Scientist: The target is a BadM/Rrf2 family transcriptional regulator from Paracoccus.

Target sequence: MISQKTKYAIKALMTLGDELASGGSALTIEEIAQRSGAPKRFLEHIMLELRNAGYVGSRRGRAGGYVLIKPAQEISIGELLRQVDGPIAPLPCLSRRSYQRCEDCDDEKTCRLRKMFGQVFWSYLLLIESLTLEDLLDQGDLPEIPEIGVA

Starting binder: PSLEEILLEILRRKINRMARKNPGGEFTPKNMKLIARYVKTVAKKYMADVYLDDDGNVVVSRGGKSVRLRPEDTAEEMLEKIRRFFAELQ

Modelled complex:
Amino acid sequence: MISQKTKYAIKALMTLGDELASGGSALTIEEIAQRSGAPKRFLEHIMLELRNAGYVGSRRGRAGGYVLIKPAQEISIGELLRQVDGPIAPLPCLSRRSYQRCEDCDDEKTCRLRKMFGQVFWSYLLLIESLTLEDLLDQGDLPEIPEIGVA
Amino acid sequence: PSLEEILLEILRRKINRMARKNPGGEFTPKNMKLIARYVKTVAKKYMADVYLDDDGNVVVSRGGKSVRLRPEDTAEEMLEKIRRFFAELQ
Repeated sequence: MISQKTKYAIKALMTLGDELASGGSALTIEEIAQRSGAPKRFLEHIMLELRNAGYVGSRRGRAGGYVLIKPAQEISIGELLRQVDGPIAPLPCLSRRSYQRCEDCDDEKTCRLRKMFGQVFWSYLLLIESLTLEDLLDQGDLPEIPEIGVA
Repeated sequence: PSLEEILLEILRRKINRMARKNPGGEFTPKNMKLIARYVKTVAKKYMADVYLDDDGNVVVSRGGKSVRLRPEDTAEEMLEKIRRFFAELQ
């Protein structure tokens, strides 16, 4: 599940990407908040993290604000999720960052639970790492998501 | 669609986008670096290696077989090479 912080980070990057593509330049926190719907104080924290990670630059002065500096085609959504939320894994024995063997583990190589969730999670990682911010900015022809679970 | 079909469709859109930005021209060295990066993510599914050679081609290899993606390939030629190579590994 994508955190609310990560959702706001993606929305902020989309807003900056749209502005850059239209020939604009820096946007203030207020302008990003208005367009993304994210609370201003969350954006202040998020934009610092994104700046420190090299996704955005900041400019001072009356024409100041934030600008997208990492090209949208180079911003993997999967890498962005890991940057903001850190590594996630469905089981402790599948965590790349904080591996933990389950206390009840008999044999990881034959664990059916690990195998199933490993396969699902690996597929998810391949898909999300294949998508970039550029793909979000250019989503003109993608089919709508079915509302089966909602309706 | 299968995971393979979805990954290849994502890749197709990226390569076609690059080609539209330079109609009739070759893929640039910057394009080829991006293609290598994008193909490398898909190649993980097939345990294939991906690298740039000295001539600026993207090489995809597995099990003594390889395919070369060249700057002068059309997007369609490049995508067919990729699709065929991975299909033969299965």

Colleague: Every structure and binding outcome here comes from computation, not from experiment.

Scientist: What happens when the binder takes the substitutions L7V, I10K and K14E?

Colleague: That candidate ranks far lower than the start, with no reliable pose. In the binder's first helix, L7 and I10 originally rest against the target's L126, L127, S130 and L131. Binder K14 hydrogen-bonds to target S130 and T132 and pairs with D135. Reversing its charge may repel that aspartate, though any of the substitutions could be responsible.

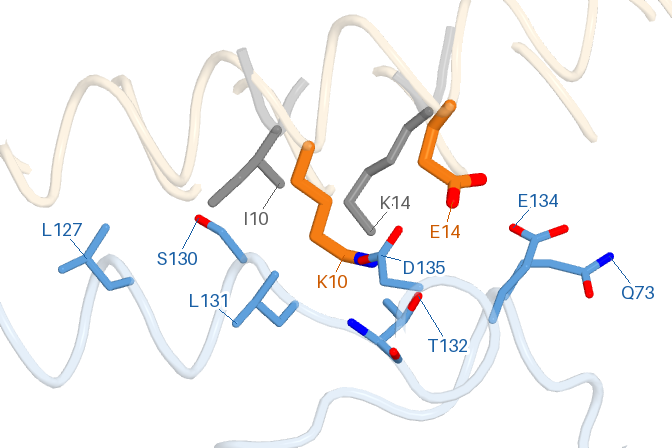
I10K and K14E overlaid on the earlier pose near target S130, L131 and D135, with old side chains gray, new ones orange and target residues blue. The close-ups each come from a single predicted structure, whose polar contacts are dashed; the text goes by what most predictions agree on, which may be fewer bonds.

Scientist: Back on the starting design, what about L3V, I10N and K45F?

Colleague: Together they are predicted to strengthen binding, giving the best design so far. V3 keeps leucine's contacts with target S123 and L127. N10 trades nonpolar packing for a hydrogen bond to target S130. In the second helix, K45 only grazes target L126, whereas F45 lies against both it and W122. Either gain could help. Elsewhere, binder R13 picks up a salt bridge to target D135, while K14 loses its bond to T132.

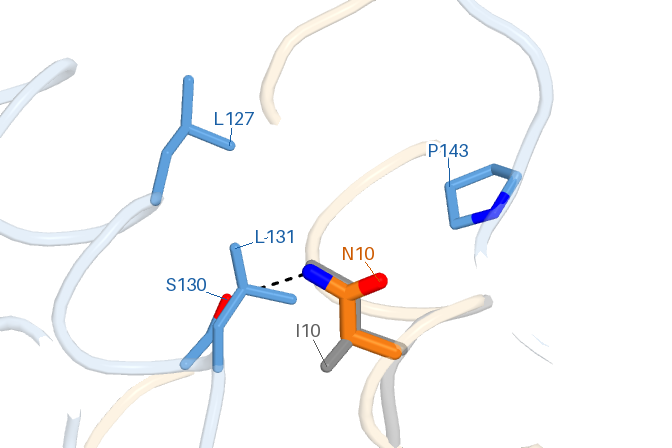
I10N beside target L127, S130 and L131.

Scientist: Building on that, how do L7F, N10K and T41I fare?

Colleague: They rank much lower, and the placement becomes uncertain. Lysine may not reproduce N10's bond to target S130. Binder positions 7 and 41 both touch target L126, so enlarging them together could crowd it.

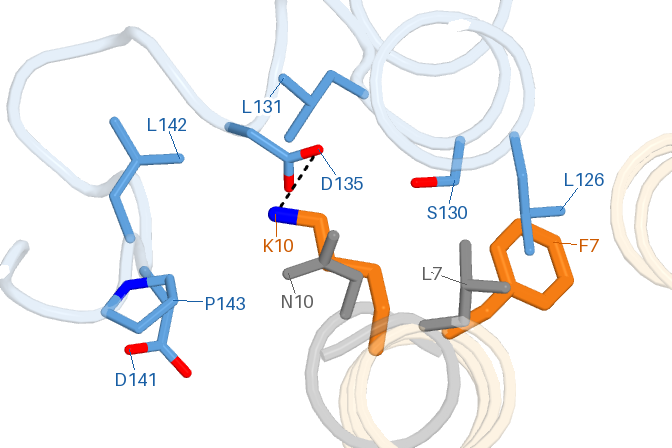
N10K and L7F near target L126, S130 and L131.

Scientist: And N10Y, R13N and L34H?

Colleague: Predicted binding weakens sharply, leaving no dependable pose. Asparagine cannot make R13's salt bridge to target D135, and tyrosine is much bulkier than N10. In the second helix, histidine replaces a leucine lying against target Q73 and E74. Their effects can't be separated.

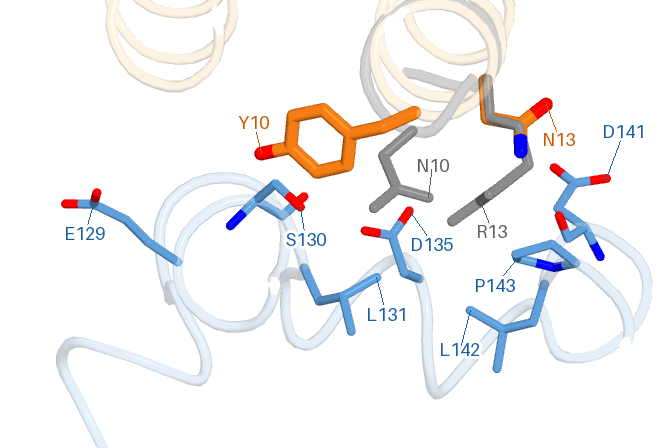
R13N and N10Y overlaid on the earlier pose near target S130, D135 and D141.

Scientist: Suppose we take R13E, K14M and R37L.

Colleague: The candidate falls far below the best design so far, without a trustworthy pose. Binder R13 and K14 pair with target D135, and R37 pairs with E79. Removing their positive charges and adding a negative one probably suits this acidic surface poorly.

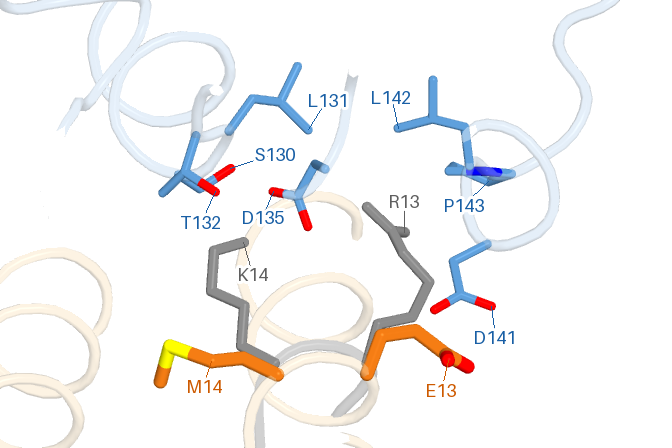
R13E and K14M overlaid on the earlier pose near target S130, D135 and D141.

Scientist: What do K14H, K21R and T41V do?

Colleague: They rank higher and carry forward into the best design so far. H14 gives up lysine's salt bridge to target D135 but keeps the hydrogen bond to the S130 backbone and leans on T132. R21 preserves the pairing with target E134 and adds a hydrogen bond to Q73. V41 touches target L126, E129 and S130 just as threonine does, with a methyl replacing the hydroxyl, which may suit the neighboring leucine. Binder R13 also gains a salt bridge to target D141, while R17 and K44 lose theirs to D138 and E129, respectively. No single substitution can take the credit.

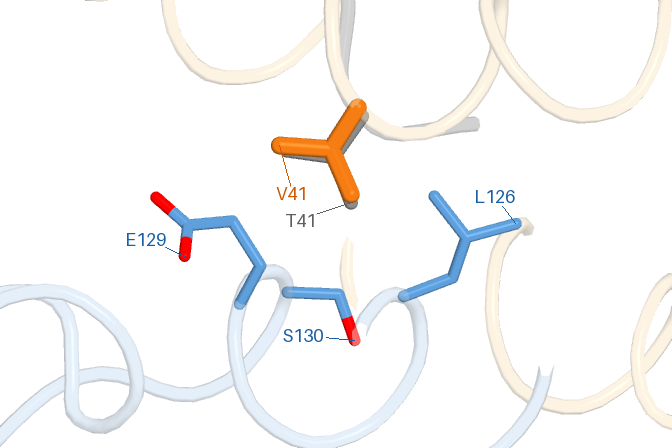
T41V beside target L126, E129 and S130.

Scientist: From there, what about R37L, F45A and V58I?

Colleague: They are predicted to weaken binding greatly, and no clear pose emerges. Leucine can supply neither R37's hydrogen bond to the target's E74 backbone nor its salt bridge to E79. Alanine removes the ring lying on target W122 and L126. Binder V58, in a strand, has no lasting target contact to begin with.

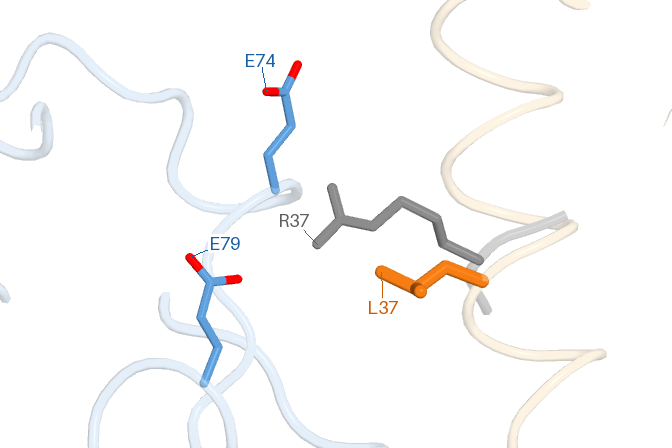
R37L overlaid on the earlier pose near target E74 and E79.

Scientist: How about N10Y, R20N and F45R?

Colleague: Those rank far lower, with the placement unresolved. Tyrosine may disrupt N10's bond to target S130, and arginine brings charge to F45's nonpolar site on target W122 and L126. Binder R20 only brushes target D141, so it has little direct contact to lose.

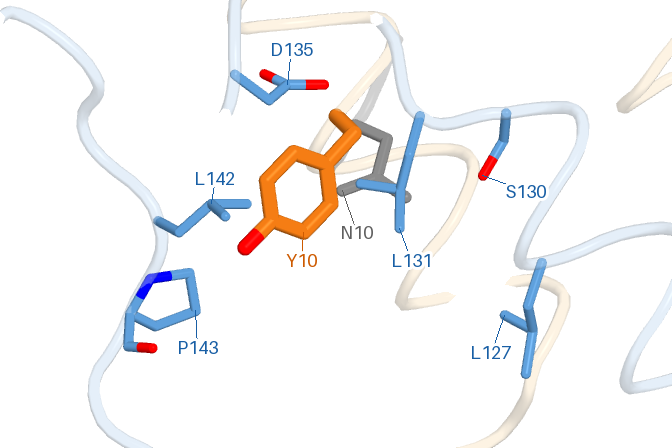
N10Y overlaid on the earlier pose near target L127, S130 and L131.

Scientist: What if we apply V3L, N10I and V41T?

Colleague: The ranking drops steeply, and the pose is no longer reliable. Isoleucine cannot make N10's side-chain hydrogen bond to target S130, while positions 3 and 41 alter the packing near target L127 and L126. Yet these are all starting residues, so the contacts don't fully explain it. Their effect seems to depend on the rest of the binder.

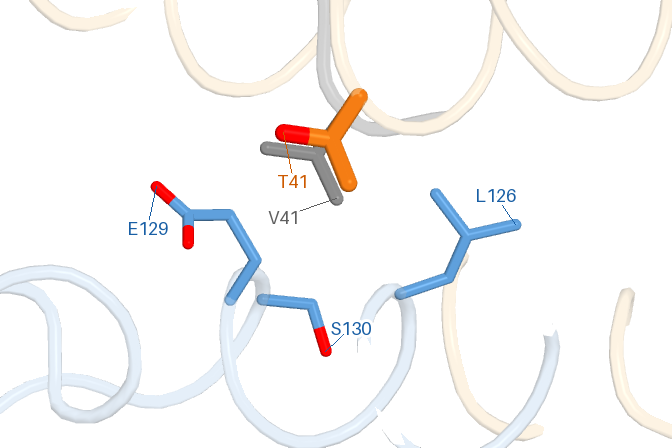
V41T overlaid on the earlier pose near target L126, E129 and S130.

Scientist: Consider R13M, R21Q and L34F.

Colleague: Modelled binding is much weaker, with no settled pose. Neutral side chains cannot maintain R13's salt bridges to target D135 and D141, or R21's to E134. Phenylalanine also adds bulk where binder L34 meets target Q73 and E74.

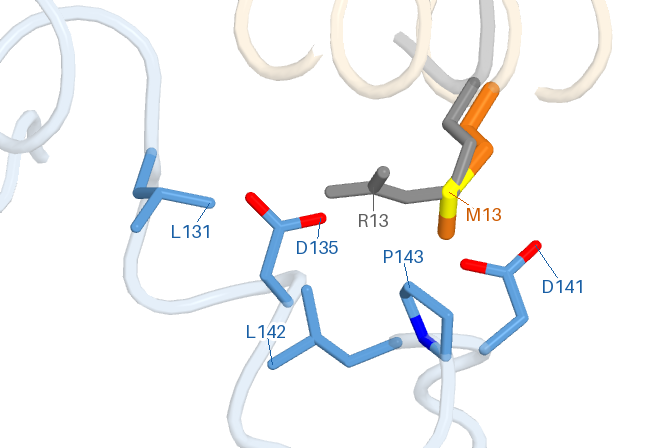
R13M overlaid on the earlier pose near target D135 and D141.

Scientist: Where do V3I, L7M and R17N land?

Colleague: Far lower, without a credible placement. The first two keep nonpolar side chains against target L127, although their shapes change. R17N is more drastic chemically, removing a charge that reaches target E134, D135 and D141. That is a plausible cause, but it isn't isolated.

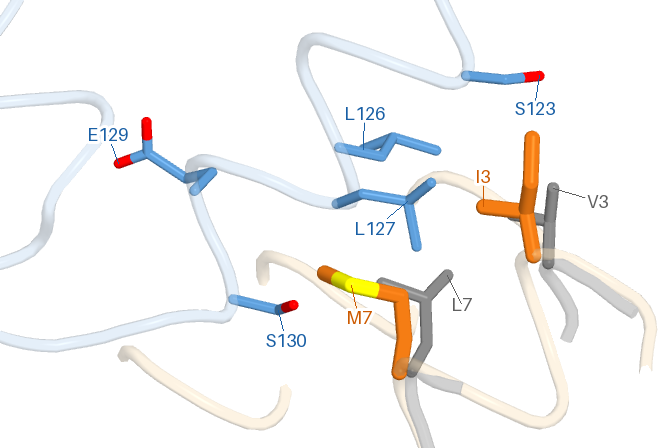
L7M and V3I overlaid on the earlier pose near target S123, L126 and L127.

Scientist: And L7F, R21L and Y38R?

Colleague: A large loss of binding is predicted, and the pose is doubtful. Leucine lacks the groups R21 uses to engage target Q73 and E134. Arginine may not reproduce Y38's hydrogen bond to the target's Q73 backbone, and F7 may fit poorly against L126 and L127.

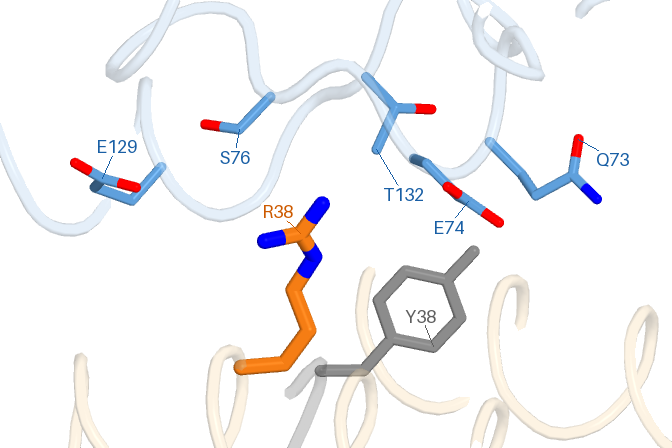
Y38R near target Q73, E74 and E129.

Scientist: What comes of R20L, R21L and L34F?

Colleague: This candidate also ranks much lower and has no convincing pose. Positive charge disappears near target D141 and E134, and a large ring replaces the leucine beside Q73 and E74. Nonpolar replacements may be a poor match for this polar region.

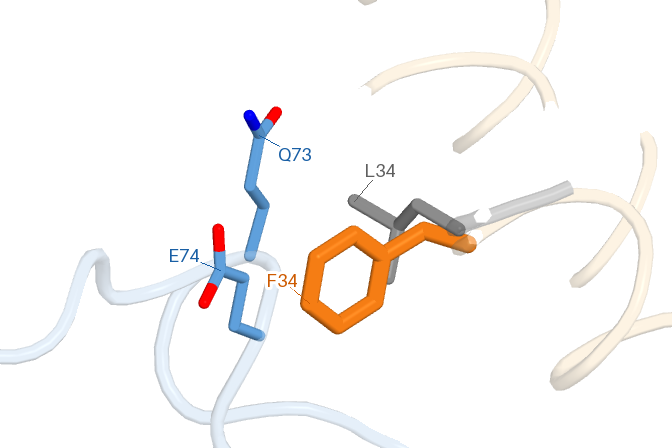
L34F overlaid on the earlier pose near target Q73 and E74.

Scientist: How do N10H, Y38D and F45W compare?

Colleague: They rank far below the best design so far, with an uncertain placement. Histidine can hydrogen-bond, but perhaps not in N10's geometry at target S130. Aspartate probably cannot reach the target's Q73 backbone as Y38 does, and it brings negative charge near E74. Tryptophan enlarges the ring against target W122 and L126.

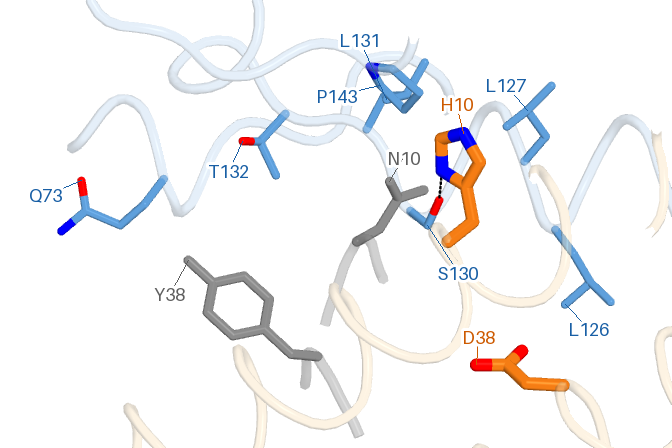
N10H and Y38D near target Q73, L127 and S130.

Scientist: What about N10R, K30E and Y38L?

Colleague: They are predicted to weaken binding considerably, although the binder keeps a pose. R10 still bonds to target S130, adds a bond to the L127 backbone and touches L131. But L38 loses tyrosine's bond to target Q73, and E30 loses lysine's faint contact with E74. Binder L34 also leaves target E74, and R13 loses D135, while R17 and K44 regain their earlier salt bridges. The losses around the second helix may outweigh those gains.

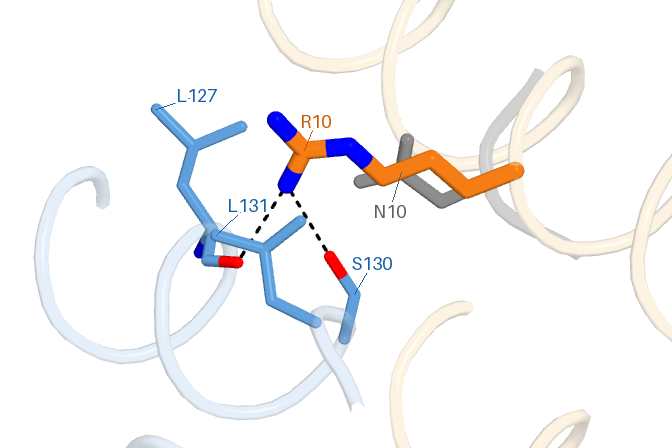
N10R beside target L127, S130 and L131.

Scientist: And I35M, R37K and F45A?

Colleague: This candidate ranks higher and becomes the best design so far. K37 preserves arginine's bond to the target's E74 backbone and its salt bridge to E79. Binder position 35 makes no lasting target contact before or after. A45 leaves target W122 and only skims L126. Binder R17 gains packing on target D135, and L34 loses Q73. These contacts don't explain the improvement well. They do suggest that the ring at 45 is dispensable, making R37L the stronger suspect in the earlier candidate with F45A.

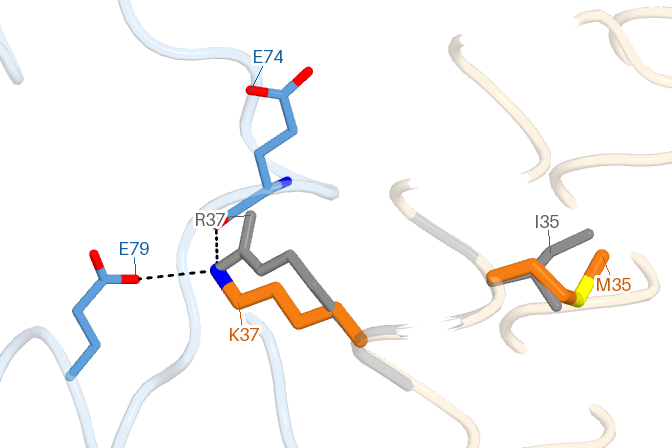
R37K and I35M, shown with target E74 and E79.

Scientist: On that design, what do L7H, L34N and K44L give?

Colleague: Much weaker predicted binding, with no reliable pose. Polar side chains replace the leucines resting on target L126 and L127 and on E74, which may spoil their packing. K44 lies against target W122 and L126, and leucine may not match its reach.

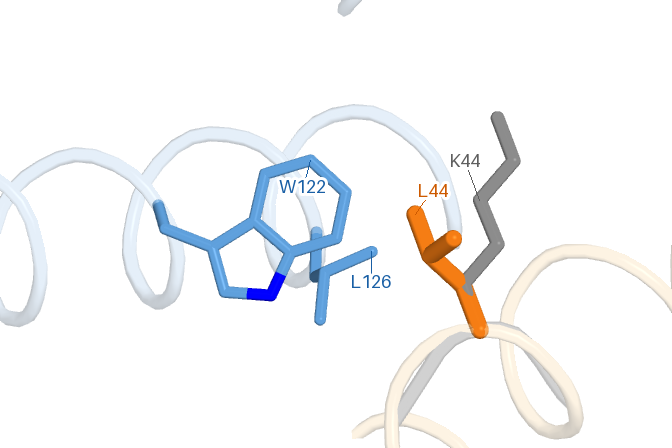
K44L overlaid on the earlier pose near target W122 and L126.

Scientist: Which design is best overall?

Colleague: The one carrying L3V, I10N, K14H, K21R, I35M, R37K, T41V and K45A. It ranks far higher than the start, and its interface is predicted with confidence.

Final binder: PSVEEILLENLRRHINRMARRNPGGEFTPKNMKLMAKYVKVVAKAYMADVYLDDDGNVVVSRGGKSVRLRPEDTAEEMLEKIRRFFAELQ

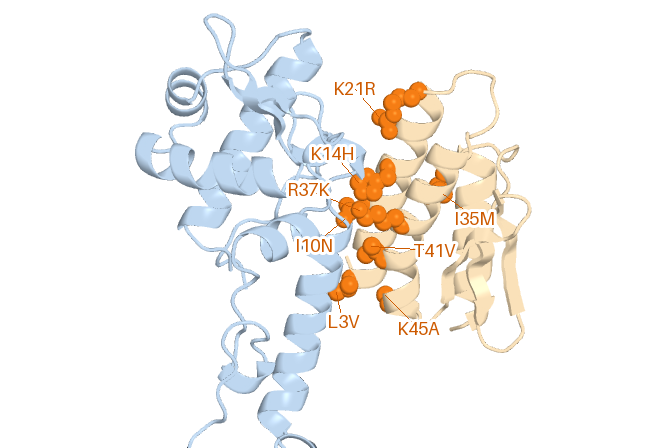
The final complex, with the target pale blue, the binder pale orange and side chains that differ from the start as orange spheres.

Scientist: So what does this target want from a binder?

Colleague: The predictions favor nonpolar side chains of modest size around target L126 and L127, supplied by binder V3, I6, L7 and V41. Binder K44 lies along target W122 and L126, and position 45 can be small. At target S130, they favor hydrogen-bonding partners, with binder N10 meeting the serine and H14 its backbone.

They also favor positive charge facing the acidic residues: binder R13 and R17 at target D135 and D141, R21 at E134, and lysine or arginine at 37 for E79. Binder L34 and Y38 complete the interface at target E74 and Q73.

Candidates that remove those charges, replace Y38, or put rings at 7, 10 or 34 all rank far lower, so the predictions argue against such changes. Because substitutions always come in groups, the case for each individual position remains an inference.